# Shaping a nanobody against dynein light chain

A lysine stands out from a helix of the target, dynein light chain, flanked by small hydrophobic side chains and several acidic ones. The binder is a nanobody that lies across this helix and reaches a neighbouring one.

Target sequence: MVADNADMKAAIKSVDMAEAMQEDAVAVARKAMEDFHIEKDIAQHIKKEFDGKYGSTWHCIVGRNFGSFVTHETKHFIYFYLGHVAILLFKTQ

Starting nanobody: QVQLVESGGGLVQVGGSLRLSCVVSGSVSSLGVMGWYRQAPGKRREMVADIFFSGSTDYAGSVKGRFTISRDNAKKTSYLQMNNVKPEDTGVYYCRLLNLGDYWGQGTQVTVSS

Predicted starting complex, target first:
């Protein structure tokens, strides 16, 4: 149900990002998880919304069990959970 | 306290037009994703339209091409322009604000008459 996805708790694990931008990341991710079931589609939607507002180029990974090591533009990185789903979002260039 | 207040509902003739407005009052840090949902008697509430902070929009198939969602961030307002309305568009229309919280308006009745 649409409302059930909106109740997922956000848990920010690592961040280098302005607070307003962090709020946008959580909001669009909550909505994407309501609208899409496949992790790739969730990630694509989040990336496209951030490219649209904050300029390219953003990258997004959505999943449950992954390691990551990335280089990112200063103040353009967030790693957080919605429920048990991990979301990595960062900008390059 | 965040509150969402819909207005503009009412009676509209088949094929006619109606514009709904939703004003967000109170302290909000982000307008995030704004949307419109509707519920007909005896049916589940369904998504009608969403508008994201990038300006991108998404629509239910049943309203695509007839309804347009827009937002005015300076006025903290979203709009649903309903054109070429049909009897099946009758229902209570709710606005939604999804940011760190999940907020809903009280609903406004739209009734499409022949």
């Amino acid at each position: 149900m649409v409302a059930d996805n909106a109740d997922m708790k956000a848990a920010i694990k690592s961040v280098d990002m302005a607070e307003a931008m962090q709020e946008d990341a959580v909001a669009v991710a909550r909505k994407a998880m309501e609208d899409f079931h496949i992790e790739k589609d969730i990630a694509q939607h989040i990336k496209k919304e951030f490219d649209g507002k904050y300029g390219s180029t953003w990258h997004c990974i959505v999943g449950r069990n992954f390691g990551s090591f990335v280089t990112h533009e200063t103040k353009h990185f967030i790693y957080f959970y919605l429920g048990h789903v991990a979301i990595l979002l960062f900008k390059t260039q | 306290q965040v509150q969402l207040v819909e207005s503009g509902g009412g009676l509209v003739q088949v094929g006619g037009s109606l514009r709904l407005s939703c004003v967000v009052s109170g302290s909000v840090s982000s307008l995030g994703v704004m949307g419109w949902y509707r519920q007909a008697p005896g049916k589940r509430r369904e998504m009608v339209a969403d508008i994201f902070f990038s300006g991108s929009t998404d629509y239910a198939g049943s309203v695509k091409g007839r309804f347009t969602i827009s937002r005015d961030n300076a006025k903290k307002t979203s709009y649903l322009q309903m054109n070429n309305v049909k009897p099946e568009d009758t229902g209570v229309y709710y606005c939604r604000l999804l940011n760190l919280g999940d907020y809903w308006g009280q609903g406004t009745q739209v009734t499409v008459s022949s």

The structures and binding outcomes are computational estimates, and none has been measured. Numbering runs sequentially along each chain, without an antibody numbering scheme. Every replacement is in the nanobody, and each mutant is built from and compared with the incumbent, the best design so far.

## Leucine in place of Phe52, valine in place of Phe53

Problem: In CDR2, Phe52 lies against target Val28, Lys31, His45 and Glu49, and Phe53 against target Asp24, Val28, Glu49, Phe50 and Lys53. What happens when both shrink?

Solution: The modelled interface improves, and this mutant becomes the incumbent. Leu52 keeps Lys31 and Glu49, while Val53 keeps Asp24, Val28 and Lys53 and makes a backbone hydrogen bond to Glu49. Smaller side chains may seat the loop better, though neither replacement can be credited alone.

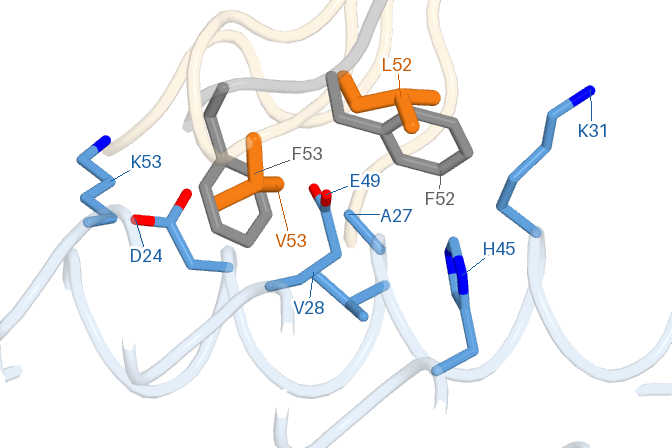
Leucine and valine in place of Phe52 and Phe53 (old gray, new orange), with target residues including Val28, Lys31 and Glu49 (blue). Here and below, any dashes link polar atoms that lie close in one sampled model; the text follows the consensus of the predictions, so the two can differ.

## Alanine in place of Leu98

Problem: Leu98 in CDR3 rests on target Arg30 and Lys31. Will a methyl group suffice?

Solution: The mutant ranks far worse. Ala98 only grazes target Ala27 and Arg30, and the nanobody's Asn99 loses its backbone hydrogen bond to Arg30. Leucine probably anchors the loop by covering the hydrocarbon stems of the two basic residues.

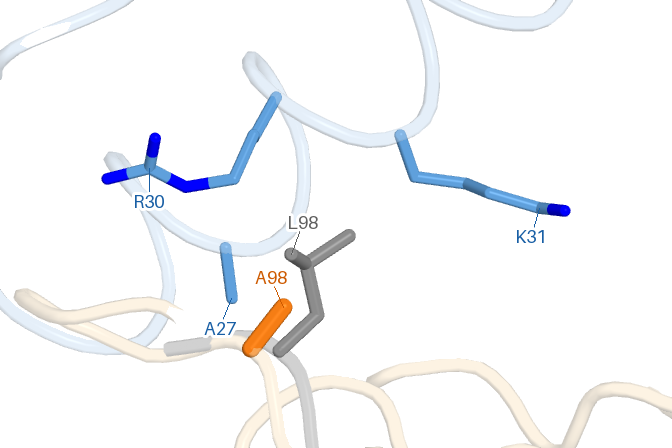
Alanine in place of Leu98, with target Ala27, Arg30 and Lys31.

## Asparagine in place of Asp58

Problem: Asp58 in CDR2 has no lasting contact with the target. Does its charge matter?

Solution: The replacement is predicted to boost binding and is carried forward. Asn58 makes no lasting contact either, so contacts do not explain the gain. Shedding a negative charge may ease repulsion from an acidic surface.

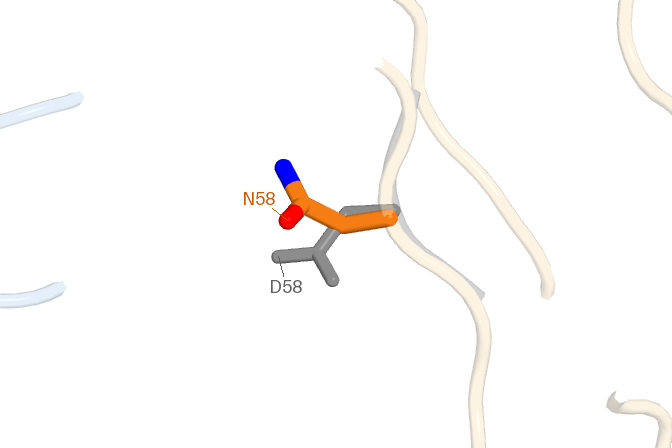
Asparagine in place of Asp58, with no target residue close enough to draw.

## Tryptophan in place of Arg96

Problem: Arg96 in CDR3 forms a salt bridge with target Glu34. Can an aromatic ring substitute?

Solution: Binding is far less likely, by the model, which cannot place this mutant with confidence. Tryptophan has no charge to offer Glu34, and its rigid bulk may fit poorly.

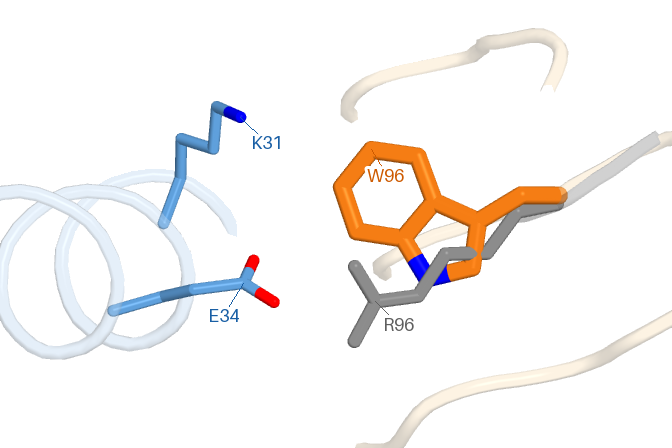
Tryptophan in place of Arg96, laid onto the earlier pose, with target Lys31 and Glu34.

## Alanine in place of Ser30, leucine in place of Val33

Problem: In CDR1, Ser30 hydrogen bonds to target Glu23 and Asp24, and Val33 sits on target Ala27 and Lys31. How does a more hydrophobic pair fare?

Solution: The modelled interface deteriorates sharply. Ala30 touches target Ala20 and keeps the backbone bond to Glu23, but loses the bond to Asp24. Leu33 retains only Lys31. The missing hydroxyl, the longer side chain or both could be responsible.

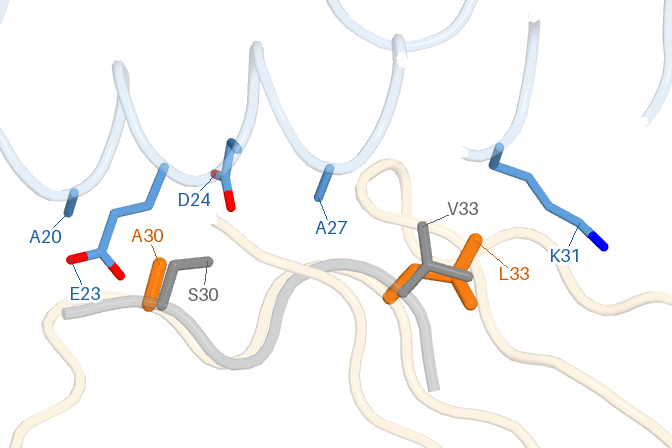
Alanine and leucine in place of Ser30 and Val33, with target Asp24, Ala27 and Lys31.

## Proline in place of Leu98

Problem: Can a compact ring take over Leu98's packing against target Arg30 and Lys31?

Solution: Proline is predicted to diminish binding greatly, and no reliable pose emerges. It lacks leucine's reach and may also distort the CDR3 backbone.

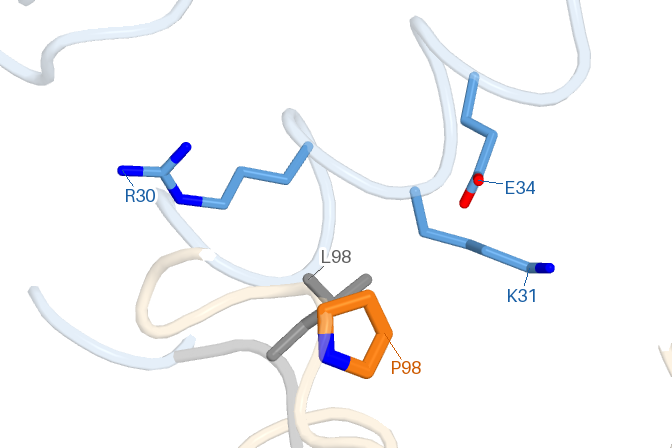
Proline in place of Leu98, laid onto the earlier pose, with target Arg30, Lys31 and Glu34.

## Serine in place of Asn99

Problem: Asn99 in CDR3 hydrogen bonds to target Arg30 through its backbone. What does a shorter side chain do?

Solution: This mutant ranks better and becomes the incumbent. Ser99 keeps the bond, and neighbouring Leu98 now also reaches target Ala27, although Ser29 in CDR1 loses some contacts. A small polar residue may let CDR3 settle closer.

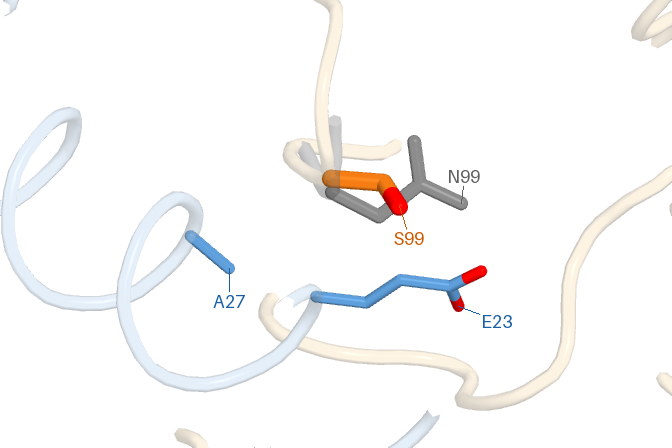
Serine in place of Asn99, with target Glu23 and Ala27.

## Isoleucine in place of Ser99

Problem: Ser99 holds that same backbone bond to target Arg30. What if its side chain is branched and hydrophobic?

Solution: Predicted binding diminishes steeply. Ile99 loses the bond and only brushes the helix, while the nanobody's Ser29 and Ser30 lose backbone bonds to target Glu23. Its branched bulk probably unsettles both loops.

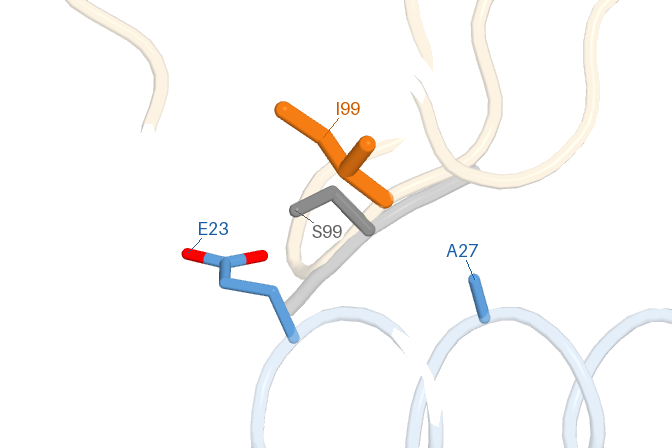
Isoleucine in place of Ser99, with target Glu23 and Ala27.

## Serine in place of Asp102

Problem: Asp102 in CDR3 lies near the like charge of target Glu34. What follows from neutralizing it?

Solution: The ranking is essentially unchanged, so Asp102 stays. Ser102 removes the charge pairing and just skims target Ala6 and Asp7, suggesting that the repulsion costs little.

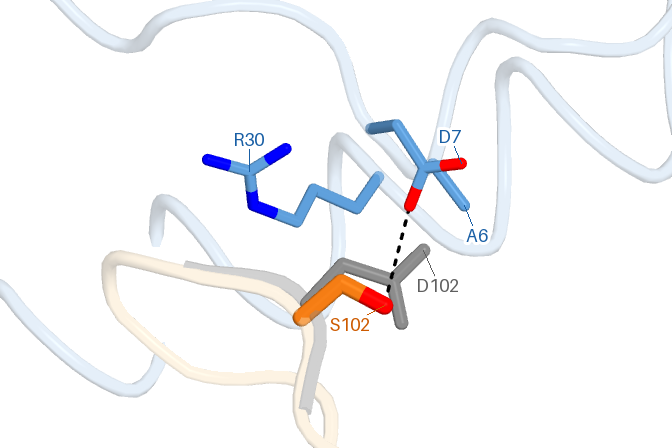
Serine in place of Asp102, with target Ala6, Asp7 and Arg30.

## Glycine in place of Leu52, phenylalanine in place of Tyr103

Problem: Leu52 nestles against target Lys31 and Glu49, while Tyr103 in CDR3 has no persistent target contact. Can both be trimmed?

Solution: The mutant is less likely to bind, by the model. Gly52 scarcely reaches Glu49, and Phe103 stays out of contact. Lost leucine packing is the likelier cause, but the replacements are not tested separately.

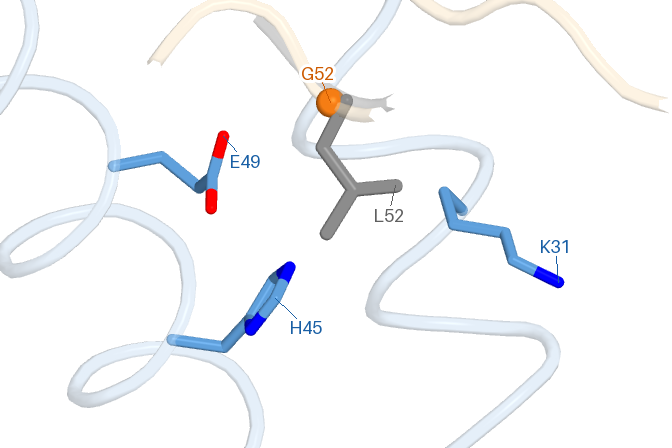
Glycine in place of Leu52, with target Lys31, His45 and Glu49.

## Leucine in place of Ser29, histidine in place of Gly32

Problem: In CDR1, Ser29 touches target Ala20 and bonds through its backbone to Glu23. Gly32 lightly meets target Asp24 and Ala27. What does added bulk bring?

Solution: The modelled interface deteriorates. Leu29 adds packing on target Glu19 and Glu23, and His32 hydrogen bonds to Glu23 and Asp24, but the nanobody's Ser30 loses its bonds to both. Histidine may be displacing that serine, though leucine could contribute.

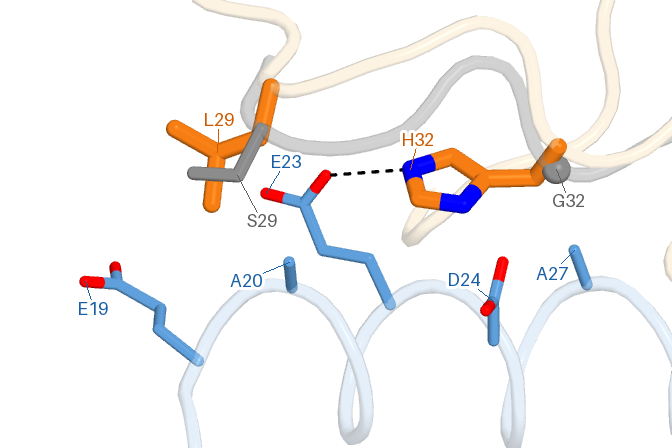
Leucine and histidine in place of Ser29 and Gly32, with target Glu19, Glu23 and Asp24.

## Arginine in place of Val33

Problem: Val33 covers target Ala27 and Lys31. How does a long, charged side chain compare?

Solution: It ranks far worse, and the pose becomes uncertain. Arginine probably crowds a snug spot while bringing positive charge close to Lys31.

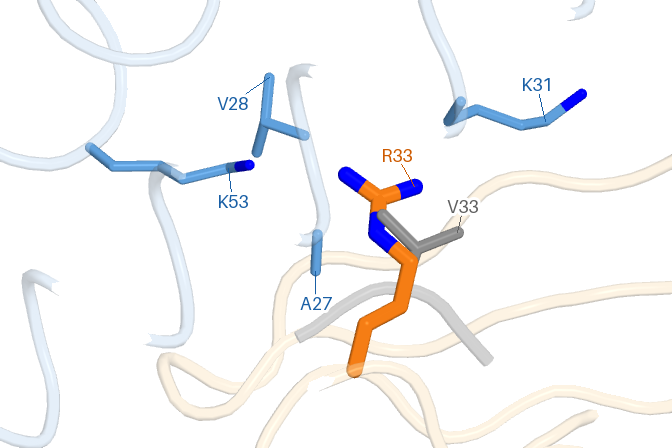
Arginine in place of Val33, with target Ala27, Val28, Lys31 and Lys53.

## Alanine in place of Leu100

Problem: Leu100 in CDR3 leans on target Glu23 and Val26 and bonds to Arg30 through its backbone. Is the side chain dispensable?

Solution: Trimming it is predicted to diminish binding. Ala100 keeps the bond but loses the packing, and Ser99 lets go of target Arg30. Hydrophobic bulk here likely steadies the loop.

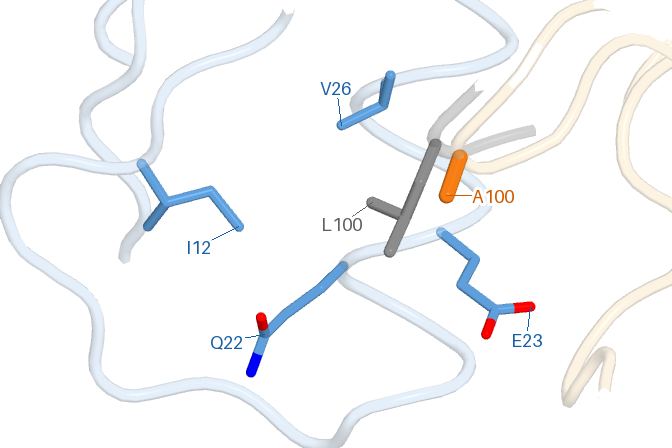
Alanine in place of Leu100, with target Glu23 and Val26.

## Tyrosine in place of Ser29, threonine in place of Gly101

Problem: Ser29 meets target Ala20 and Glu23, and Gly101 in CDR3 grazes target Arg30. What if both grow?

Solution: The pair ranks worse. Tyr29 adds packing on target Glu19 and Glu23, and Thr101 still only grazes Arg30. Nearby, Ser99 loses its bond to Arg30 and Leu98 its contact with Ala27. Threonine may strain CDR3, but its effect is not isolated.

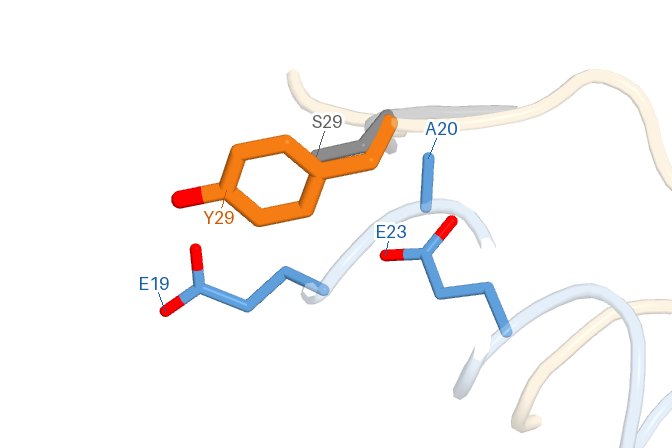
Tyrosine in place of Ser29, with target Glu19, Ala20 and Glu23.

## Arginine in place of Ser29

Problem: Ser29 sits on target Ala20, with a backbone bond to Glu23. What does a positive charge do here?

Solution: Predicted binding holds about level, and serine is retained. Arg29 keeps those contacts and adds a salt bridge to target Glu19, which may be too exposed to water to count for much.

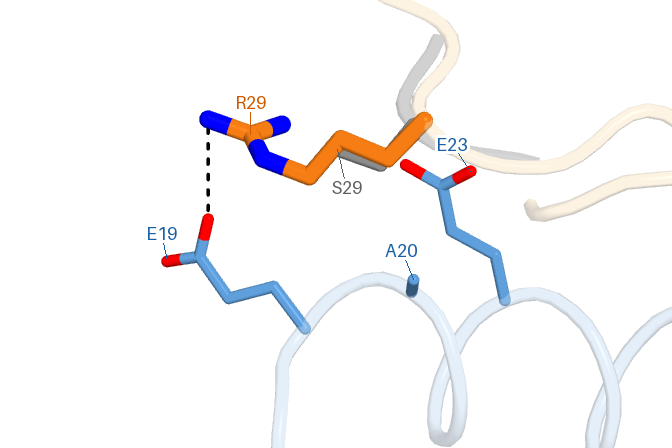
Arginine in place of Ser29, with target Glu19, Ala20 and Glu23.

## Aspartate in place of Leu98

Problem: Leu98 now spans target Ala27, Arg30 and Lys31. Would an acid suit these basic neighbours?

Solution: The model makes binding much less likely. Asp98 forms a salt bridge with Arg30, but leaves Lys31 and approaches the like charge of target Glu34. Together with alanine and proline, this suggests the position needs leucine's hydrophobic reach.

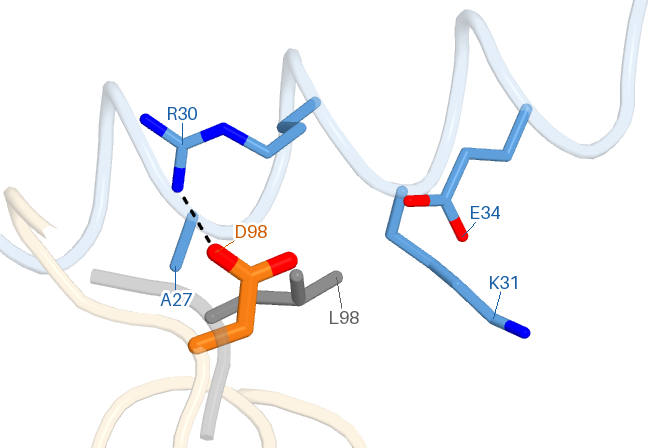
Aspartate in place of Leu98, with target Ala27, Arg30, Lys31 and Glu34.

## Aspartate in place of Gly32

Problem: Gly32 makes only faint contact with target Asp24 and Ala27. What happens when an acid occupies that space?

Solution: The modelled interface deteriorates. Asp32 hydrogen bonds to the backbone of Asp24 but sits among the negative charges of target Glu23 and Asp24. As in the histidine mutant, Ser30 loses its bonds, so crowding probably matters alongside repulsion.

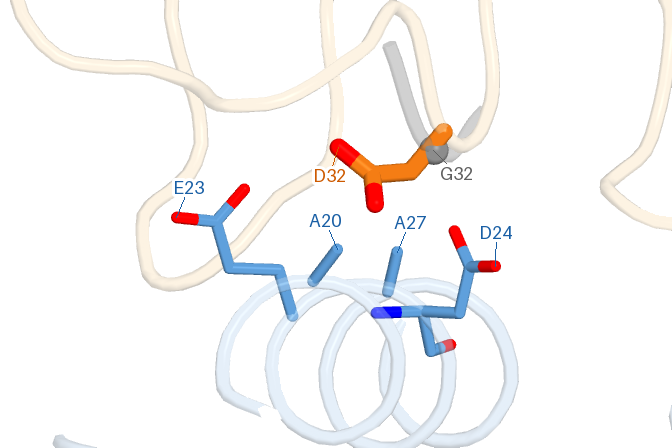
Aspartate in place of Gly32, with target Glu23, Asp24 and Ala27.

## Phenylalanine in place of Leu100

Problem: Leu100 rests against target Glu23 and Val26. How does a larger hydrophobic group perform?

Solution: It ranks about the same, so leucine remains. Phe100 keeps the existing contacts and extends to target Glu19 and Gln22. Leucine apparently already covers the surface that matters.

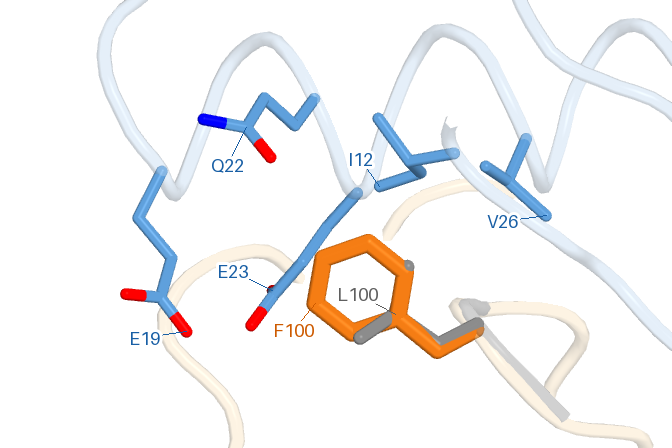
Phenylalanine in place of Leu100, with target Glu19, Gln22, Glu23 and Val26.

## Lysine in place of Arg96

Problem: Arg96 pairs with target Glu34. Is another positive residue equivalent?

Solution: Lysine is predicted to diminish binding. The salt bridge survives, so the contacts alone do not explain the loss. Arginine's broader guanidinium group may hold the carboxylate in a better geometry.

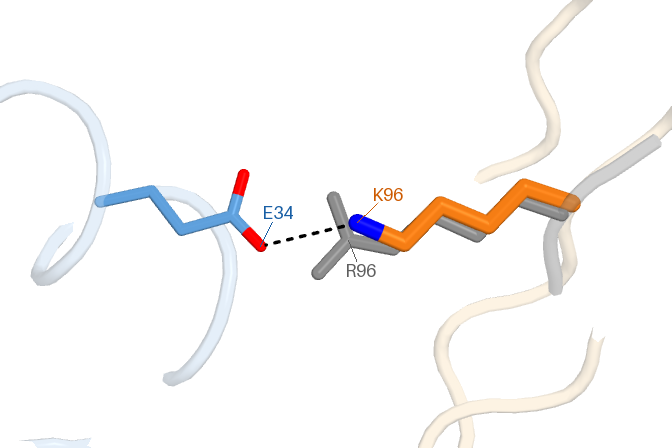
Lysine in place of Arg96, with target Glu34.

## The final design

The best design carries Leu52, Val53, Asn58 and Ser99. It ranks far better than the starting nanobody, and its predicted interface is confident.

Final nanobody: QVQLVESGGGLVQVGGSLRLSCVVSGSVSSLGVMGWYRQAPGKRREMVADILVSGSTNYAGSVKGRFTISRDNAKKTSYLQMNNVKPEDTGVYYCRLLSLGDYWGQGTQVTVSS

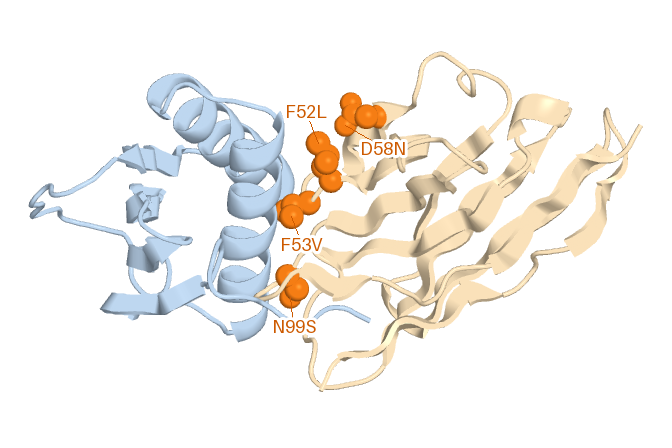
The final complex, with the target pale blue, the nanobody pale orange and the changed side chains as orange spheres.

## What this target wants

The predictions favor moderately sized hydrophobic side chains along the target helix: nanobody Leu98 over Ala27, Arg30 and Lys31, Val33 over Ala27 and Lys31, and leucine or phenylalanine at position 100 over Val26. In CDR2, Leu52 and Val53 together are preferred to two phenylalanines, and neutral Asn58 to aspartate.

Around that core, the favored design pairs Arg96 with target Glu34 and keeps the untested salt bridge from Asp50 to target Lys31. Small residues preserve the modelled hydrogen bonds: Ser30 reaches target Glu23 and Asp24, Gly32 leaves it room, and Ser99 holds target Arg30 through its backbone.

The predictions argue against shortening or charging Leu98, replacing Arg96, or crowding positions 32, 33 and 99. Extra contacts at the rim bring no clear predicted gain, and mutants that add contacts while displacing those hydrogen bonds rank worse.